Nanobody variants against RNA polymerase subunit sigma-70

Our target is RNA polymerase subunit sigma-70 from Mycobacteriales, possibly a single domain of it: MPHRDRVATQDERNAAMDRLPLPYSIALRLRTAGIPDNVIAECLGVAPEAVGTLLQLAEAKLAAQVHRDDGR

Our starting nanobody, numbered sequentially like the target, is: EVQLVESGGGLVQPGGSLTLSCAASGSIRQVLFMAWYRQAPGKKRELVAEIKIGGVTNYMDSVKGRFTISRDNAKNSVYLQMNSLRAEDTAVYYCAALVFTRSGVLGRHWGQGTLVTVSS

Modelled complex:
């Protein structure tokens, strides 16, 4: 039988985001709302050049949280 | 629909102390930073102190060592402890907050101001 990867629901993503440390969760929510990276950096008090790395790390942490909810 | 409500202003003698408080309410997902500004008659509004979500603070030079900003994230509140007050601290003090709402809107909000008068 073909396997299908399950796509997380918005509720599952929200729950996973709530488990992230606060800087990561709010950074992802701001980006999803269309807020530019330089504004996100100002909101969080991080250097503008670091915000891209912060968001990449936040995405990886979110993905790990979603996988944890699905089991190993 | 975000509202900021200030309190704690009043008349105080030089060398005295006051604590200003400000609470944000409404459909708030996250308050990102909170700040106090002030405006004396005939002058531009100026940033006095700010505190960001991680607790990082910034102060204008003339208040460093005398004023302390703090926040209570659970209450969406910010405080300004003002010590060693001077006549030049007389101004209307405004609370400001950058708020991300539950509807996904990022916006700056202002209170209506509270008057601080430092006079003999």
């Amino acid at each position: 039988m073909p396997h299908r990867d399950r796509v997380a629901t918005q509720d599952e993503r929200n729950a996973a985001m709530d488990r992230l440390p606060l800087p990561y969760s709010i950074a992802l929510r701001l980006r999803t709302a269309g807020i530019p990276d330089n504004v996100i950096a100002e909101c969080l008090g991080v250097a503008p050049e670091a915000v891209g790395t912060l968001l990449q790390l936040a995405e990886a942490k979110l993905a790990a949280q979603v996988h944890r909810d699905d089991g190993r | 629909e975000v509202q900021l409500v200030e309190s704690g202003g009043g008349l105080v003698q030089p060398g005295g102390s006051l604590t200003l408080s400000c609470a944000a309410s409404g459909s708030i997902r996250q308050v990102l930073f909170m700040a106090w500004y002030r405006q004396a008659p005939g002058k531009k509004r100026e940033l006095v102190a700010e505190i960001k979500i991680g607790g990082v603070t910034n102060y204008m030079d003339s208040v460093k060592g005398r004023f302390t900003i703090s926040r209570d994230n659970a209450k969406n509140s910010v405080y300004l402890q003002m010590n060693s007050l001077r006549a030049e601290d007389t101004a209307v003090y405004y609370c400001a907050a950058l708020v991300f709402t539950r509807s996904g809107v990022l916006g700056r909000h202002w209170g209506q101001g509270t008057l601080v008068t430092v006079s003999s």

Every structure and binding outcome here comes from computation, not from measurement.

1. We begin with I53V in CDR2, where the binder's Ile53 rests against target Leu22. Binding-wise, the variant is predicted to be impaired, so the start remains the running best. No reliable complex emerges, but valine is one carbon smaller and may fall short of Leu22.

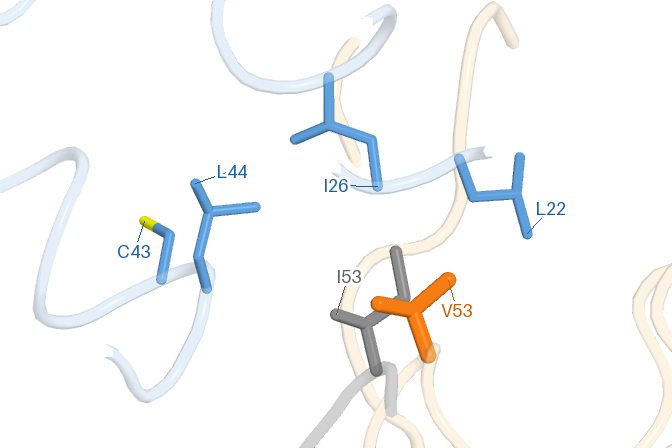
I53V, with the old side chain in gray, the new one in orange, and target Leu22, Ile26, Cys43 and Leu44 in blue. In every panel, a dashed line is a polar contact in that particular model; only those that persist from model to model count as bonds in the text.

2. Next we pair I53L with F100Y. Ile53 touches target Leu22, while Phe100, in CDR3, lies across target Ile26, Arg29, Leu30 and Ala33. With both on the binder, predicted binding is down against the running best. The binder's placement is uncertain. Leucine's different branching may fit poorly, or tyrosine's hydroxyl may be unwelcome on a mostly nonpolar patch; we cannot separate the two.

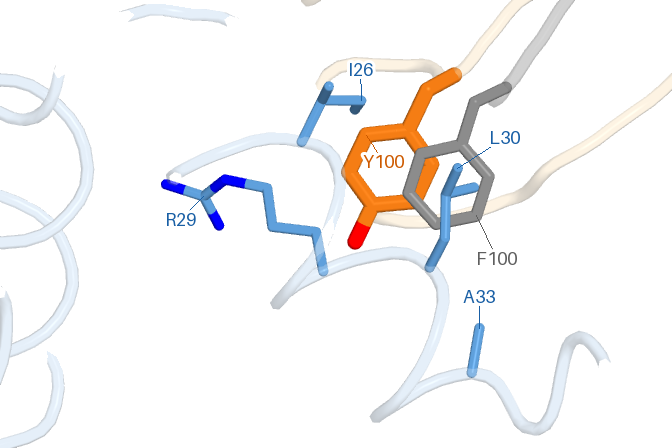
F100Y beside target Ile26, Arg29, Leu30 and Ala33.

3. Now take R29S with G104N. The binder's Arg29, in CDR1, leans on the target's own Arg29 despite their like charges, and Gly104, in CDR3, grazes target Ala33. The computed consequence is that binding worsens. Without a trustworthy pose, we can only suggest that lost arginine packing, or crowding at position 104, outweighs any relief from repulsion.

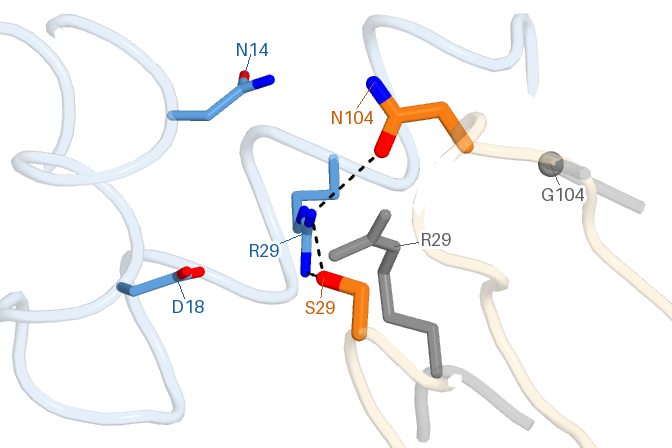
R29S and G104N, with target Asn14, Asp18 and Arg29.

4. Q30Y changes a CDR1 glutamine that sits against target Ile26. Binding-wise, this variant is predicted to be greatly improved, and it becomes the running best. Tyr30 contacts target Leu22, Ile26 and Arg29, and hydrogen-bonds to that arginine. Elsewhere, Ile53 picks up target Ile26, Phe100 lets go of it, and Leu106 loses target Leu30. Tyrosine probably suits this helix because it offers both a broad ring for the nonpolar surface and a polar group for hydrogen bonding.

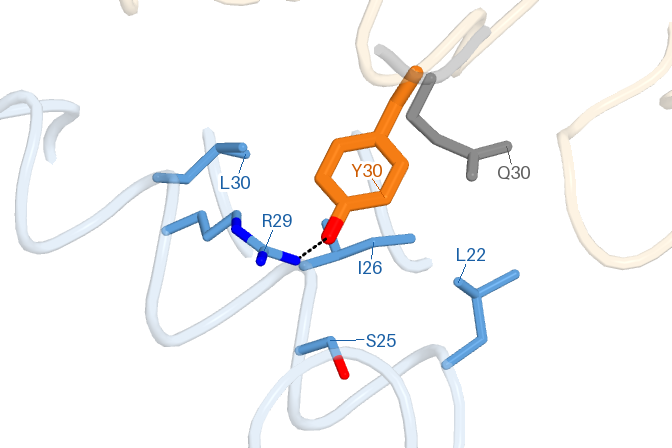
Q30Y among target Leu22, Ser25, Ile26, Arg29 and Leu30.

5. Y30L puts leucine in place of that tyrosine, which touches target Leu22, Ile26 and Arg29. With Y30L on the binder, modelled binding is far down, and we keep Tyr30. No dependable pose is found. Hydrophobicity alone seems insufficient here, since leucine supplies neither a flat ring nor a side-chain hydrogen bond.

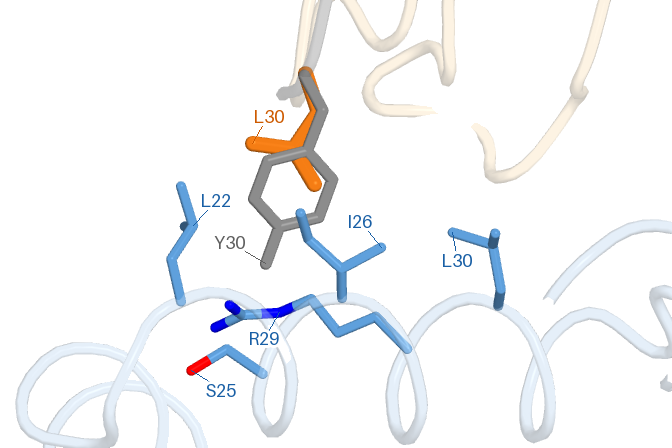
Y30L laid onto the earlier design's pose, with target Leu22, Ser25, Ile26, Arg29 and Leu30.

6. We return to CDR2 for K52E. The binder's Lys52 donates a hydrogen bond to the backbone of target Glu42. The predicted consequence is that binding worsens sharply. The complex is too uncertain to read, but a glutamate side chain cannot donate that bond, and its charge would probably repel Glu42.

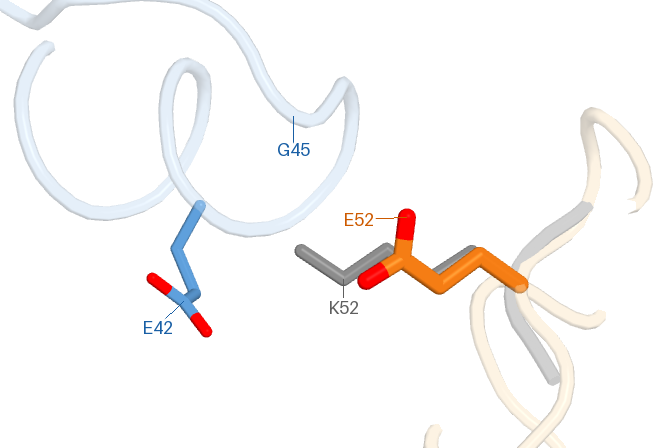
K52E laid onto the earlier design's pose, with target Glu42 and Gly45.

7. Y30E places an acid where tyrosine covers target Leu22 and Ile26 and bonds to target Arg29. Binding-wise, the variant is computed to be severely impaired. Glu30 touches only Ile26, while Ile53 gains target Leu44 and Phe100 regains Ile26. You might expect a salt bridge to the target's arginine, but none appears. Taken with glutamine and leucine, this suggests that the site favors tyrosine's combination of size and hydrogen bonding.

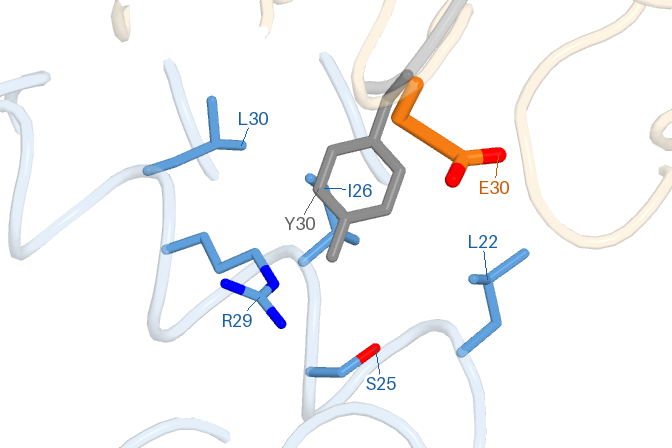
Y30E among target Leu22, Ser25, Ile26, Arg29 and Leu30.

8. K52L swaps the lysine bonded to the backbone of target Glu42 for a nonpolar residue. With K52L on the binder, expected binding is far below the running best. We get no credible pose. Since leucine is neutral, repulsion is unlikely to be the whole story at this position; the lysine's amino group itself appears to matter.

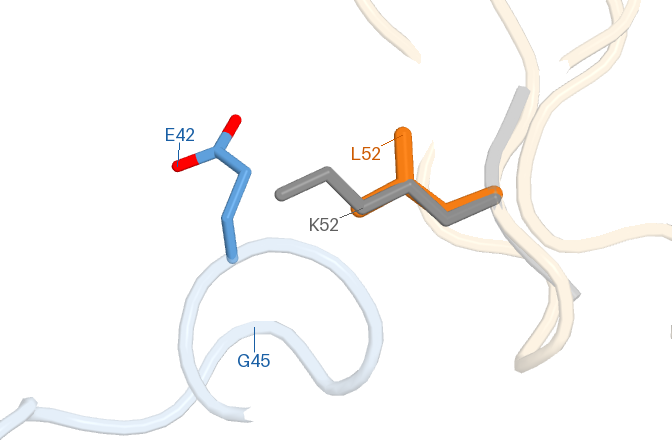
K52L laid onto the earlier design's pose, with target Glu42 and Gly45.

9. K52N replaces the same lysine, the partner of target Glu42, with a short polar side chain. In the prediction, binding worsens, and Lys52 stays. Asn52 only brushes target Glu42, Cys43, Leu44 and Gly45. Asparagine can donate hydrogen bonds, but it probably lacks the reach, and the positive charge, that suit lysine to the end of this helix.

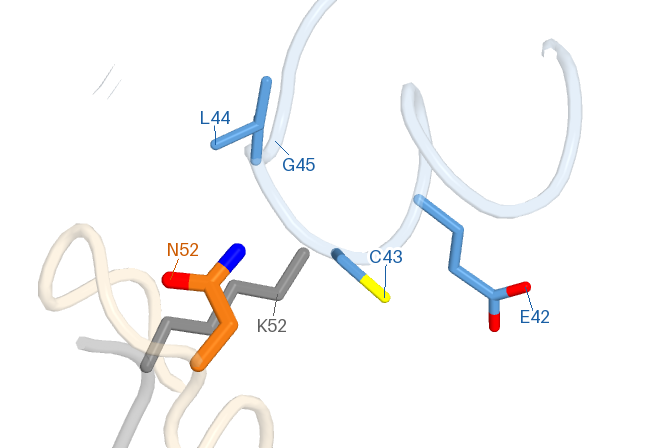
K52N near target Glu42, Cys43, Leu44 and Gly45.

10. G104Y puts a large ring on the CDR3 glycine that skims target Ala33. Binding-wise, the variant is predicted to be heavily impaired, and its contacts cannot be assigned with confidence. There may be little room here, or the loop may need glycine's flexibility. Either would fit the earlier variant containing G104N.

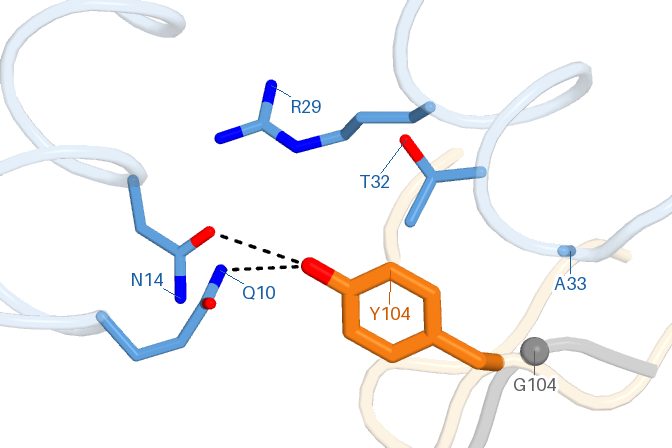
G104Y with target Gln10, Asn14, Arg29, Thr32 and Ala33.

11. L106F enlarges a CDR3 leucine that rests on Ile35, in a loop of the target. With L106F on the binder, computed binding is down against the running best. Yet Phe106 reaches target Leu30, Ile35, Val39 and Cys43. The contacts do not explain the loss, and they remind us that touching more of the target need not mean a better fit.

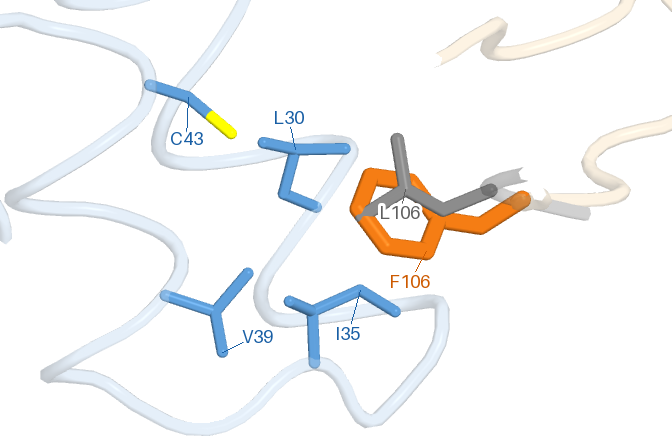
L106F beside target Leu30, Ile35, Val39 and Cys43.

12. G54L in CDR2 and G107K in CDR3 replace two glycines, neither in steady contact with the target. The predicted consequence is that binding improves, and both mutations join Tyr30 in the running best. Leu54 settles against target Leu22 and Pro23, whereas Lys107 finds no lasting partner. Extended hydrophobic packing is the likelier explanation, although neither mutation is tested alone.

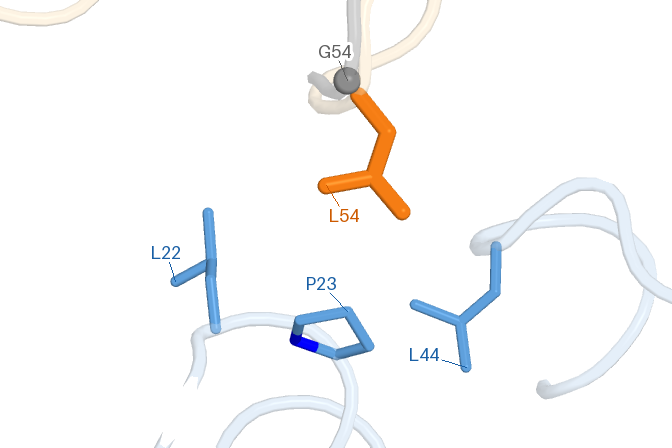
G54L beside target Leu22, Pro23 and Leu44.

13. K52Y and L106W bring aromatic rings to the lysine bonded to target Glu42 and the leucine lying on target Ile35. Binding-wise, the modelled variant is greatly impaired, with no convincing placement on the target. Either mutation could be responsible, as the other replacements for Lys52 and the smaller ring at position 106 also fare poorly.

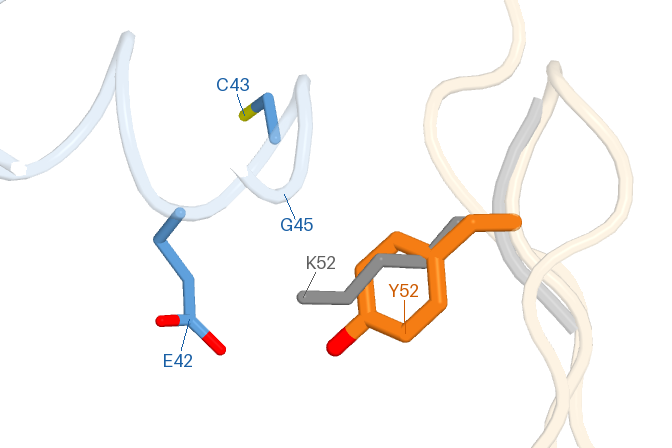
K52Y laid onto the earlier design's pose, with target Glu42, Cys43 and Gly45.

14. F33I changes a CDR1 phenylalanine that has no consistent contact with the target. With F33I on the binder, predicted binding is up, and we carry it forward. Ile33 makes only glancing contact with target Glu42 and Cys43, and the binder's Glu50 now lies near the like-charged Glu42. These contacts hardly account for the gain. Perhaps a smaller side chain lets the neighboring loops sit more comfortably.

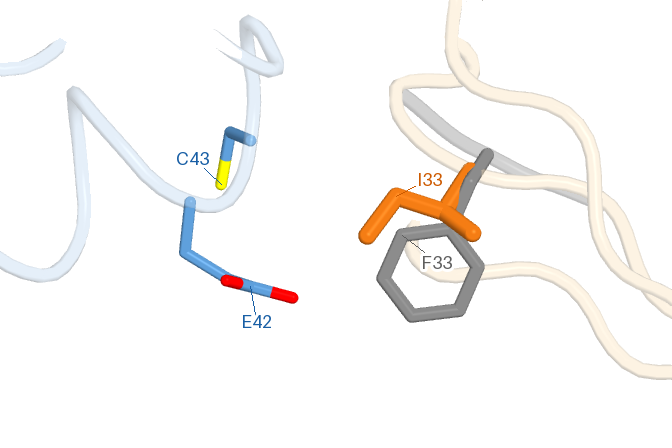
F33I near target Glu42 and Cys43.

15. Now we combine I33V with I53F. Ile33 grazes target Glu42 and Cys43, and Ile53 covers target Leu22 and Ile26. The computed result is that binding roughly holds, so the running best is unchanged. Val33 meets Cys43, and Phe53 adds target Leu44 to its contacts. Backbone hydrogen bonds form from Phe53 to Cys43 and from the binder's Leu54 to Leu44, but Lys52 loses its bond to Glu42. The gains and the loss plausibly cancel.

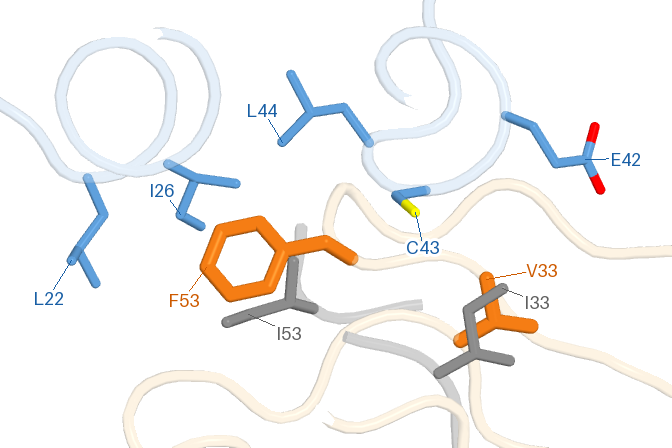
I53F and I33V, with target Leu22, Ile26, Glu42, Cys43 and Leu44.

16. F100R and L106I both alter CDR3, where Phe100 lies on target Arg29, Leu30 and Ala33, and Leu106 on target Ile35. Binding-wise, the variant is expected to be severely impaired. No reliable pose is available. Arginine would bring a positive charge onto a nonpolar patch beside the target's Arg29, which seems costly, though the altered branching at position 106 may contribute.

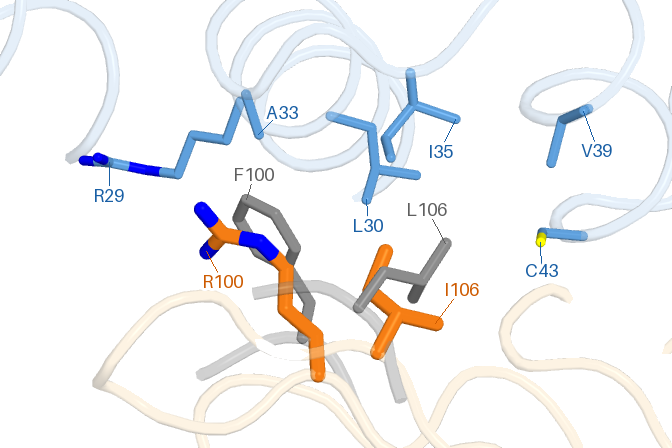
F100R and L106I, with target Arg29, Leu30, Ala33, Ile35, Val39 and Cys43.

17. L32I reshapes a CDR1 leucine that nestles against target Ile26, Leu30 and Cys43. With L32I on the binder, predicted binding is about flat, and we keep Leu32. Ile32 retains only the contact with Cys43. The position apparently tolerates a different hydrophobic shape, though the contacts do not tell us why reduced packing costs so little.

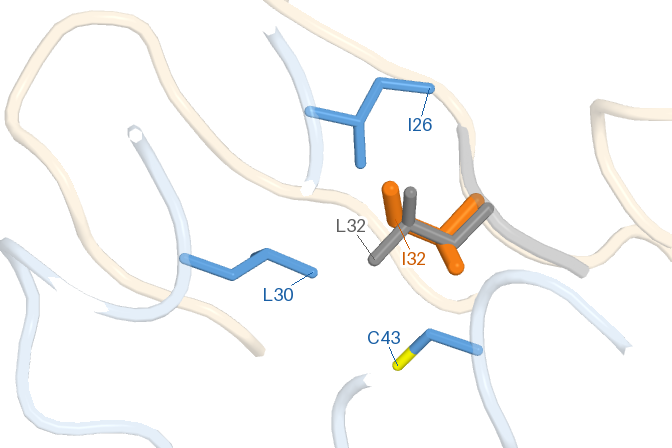
L32I beside target Ile26, Leu30 and Cys43.

18. Consider R29W with L54H. The binder's Arg29 lies against target Arg29, and Leu54 now touches target Leu22, Pro23 and Leu44. The modelled consequence is that binding worsens, and neither mutation is kept. Trp29 still contacts the target's arginine, without the like charge. His54 touches Leu44 and hydrogen-bonds to its backbone, but gives up Leu22 and Pro23. That lost packing may outweigh the new bond, though the tryptophan could share the blame.

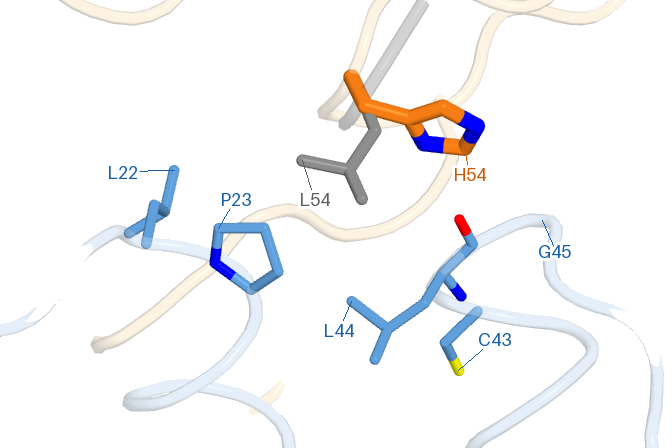
L54H with target Leu22, Pro23, Cys43, Leu44 and Gly45.

The best design overall is variant 14, which carries Q30Y, F33I, G54L and G107K. Its interface is modelled with confidence, and it is predicted to bind far better than the start. Its sequence is: EVQLVESGGGLVQPGGSLTLSCAASGSIRYVLIMAWYRQAPGKKRELVAEIKILGVTNYMDSVKGRFTISRDNAKNSVYLQMNSLRAEDTAVYYCAALVFTRSGVLKRHWGQGTLVTVSS

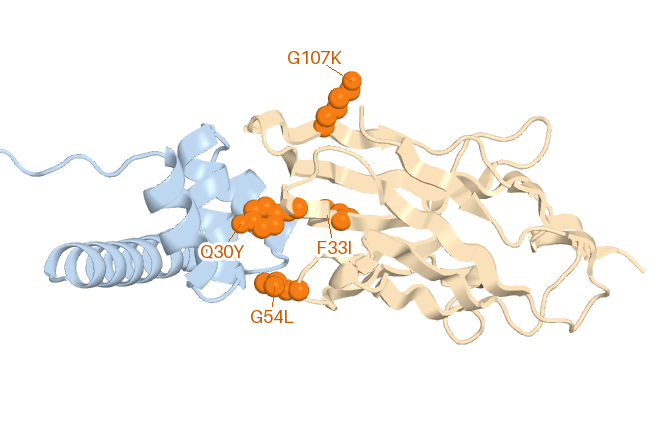
The whole final complex, with the target in pale blue, the binder in pale orange and the side chains that differ from the start as orange spheres.

So what does this target want from a binder? The predictions favor hydrophobic coverage of its helical surface, supported by well-placed hydrogen bonds. The clearest preferences are at binder positions 30 and 52. Tyr30 lies on target Ile26 and Arg29 and bonds to the arginine, and it far outperforms glutamine, leucine and glutamate. Lys52 bonds to the backbone of target Glu42 and, in the final model, also forms a salt bridge with that residue. A long, positive donor is favored there over acidic, nonpolar or short polar side chains.

Around those positions, the predictions favor nonpolar side chains: Leu32 against target Ile26, Leu30 and Cys43; Ile53 against Leu22 and Ile26; Leu54 against Leu22, Pro23 and Leu44; Phe100 against Arg29, Leu30 and Ala33; and Leu106 against Ile35. The evidence at binder positions 54 and 100 comes only from paired mutations, so it is less firm. Position 32 also accepts isoleucine, and position 33 does better with isoleucine than with phenylalanine.

The predictions argue against shrinking the binder's Ile53 to valine, putting bulky rings at positions 104 or 106 and, more tentatively, making position 100 more polar. They also counsel against judging by contacts alone, since both variants that remove the like-charge pairing at binder Arg29, each alongside another mutation, fall behind the running best.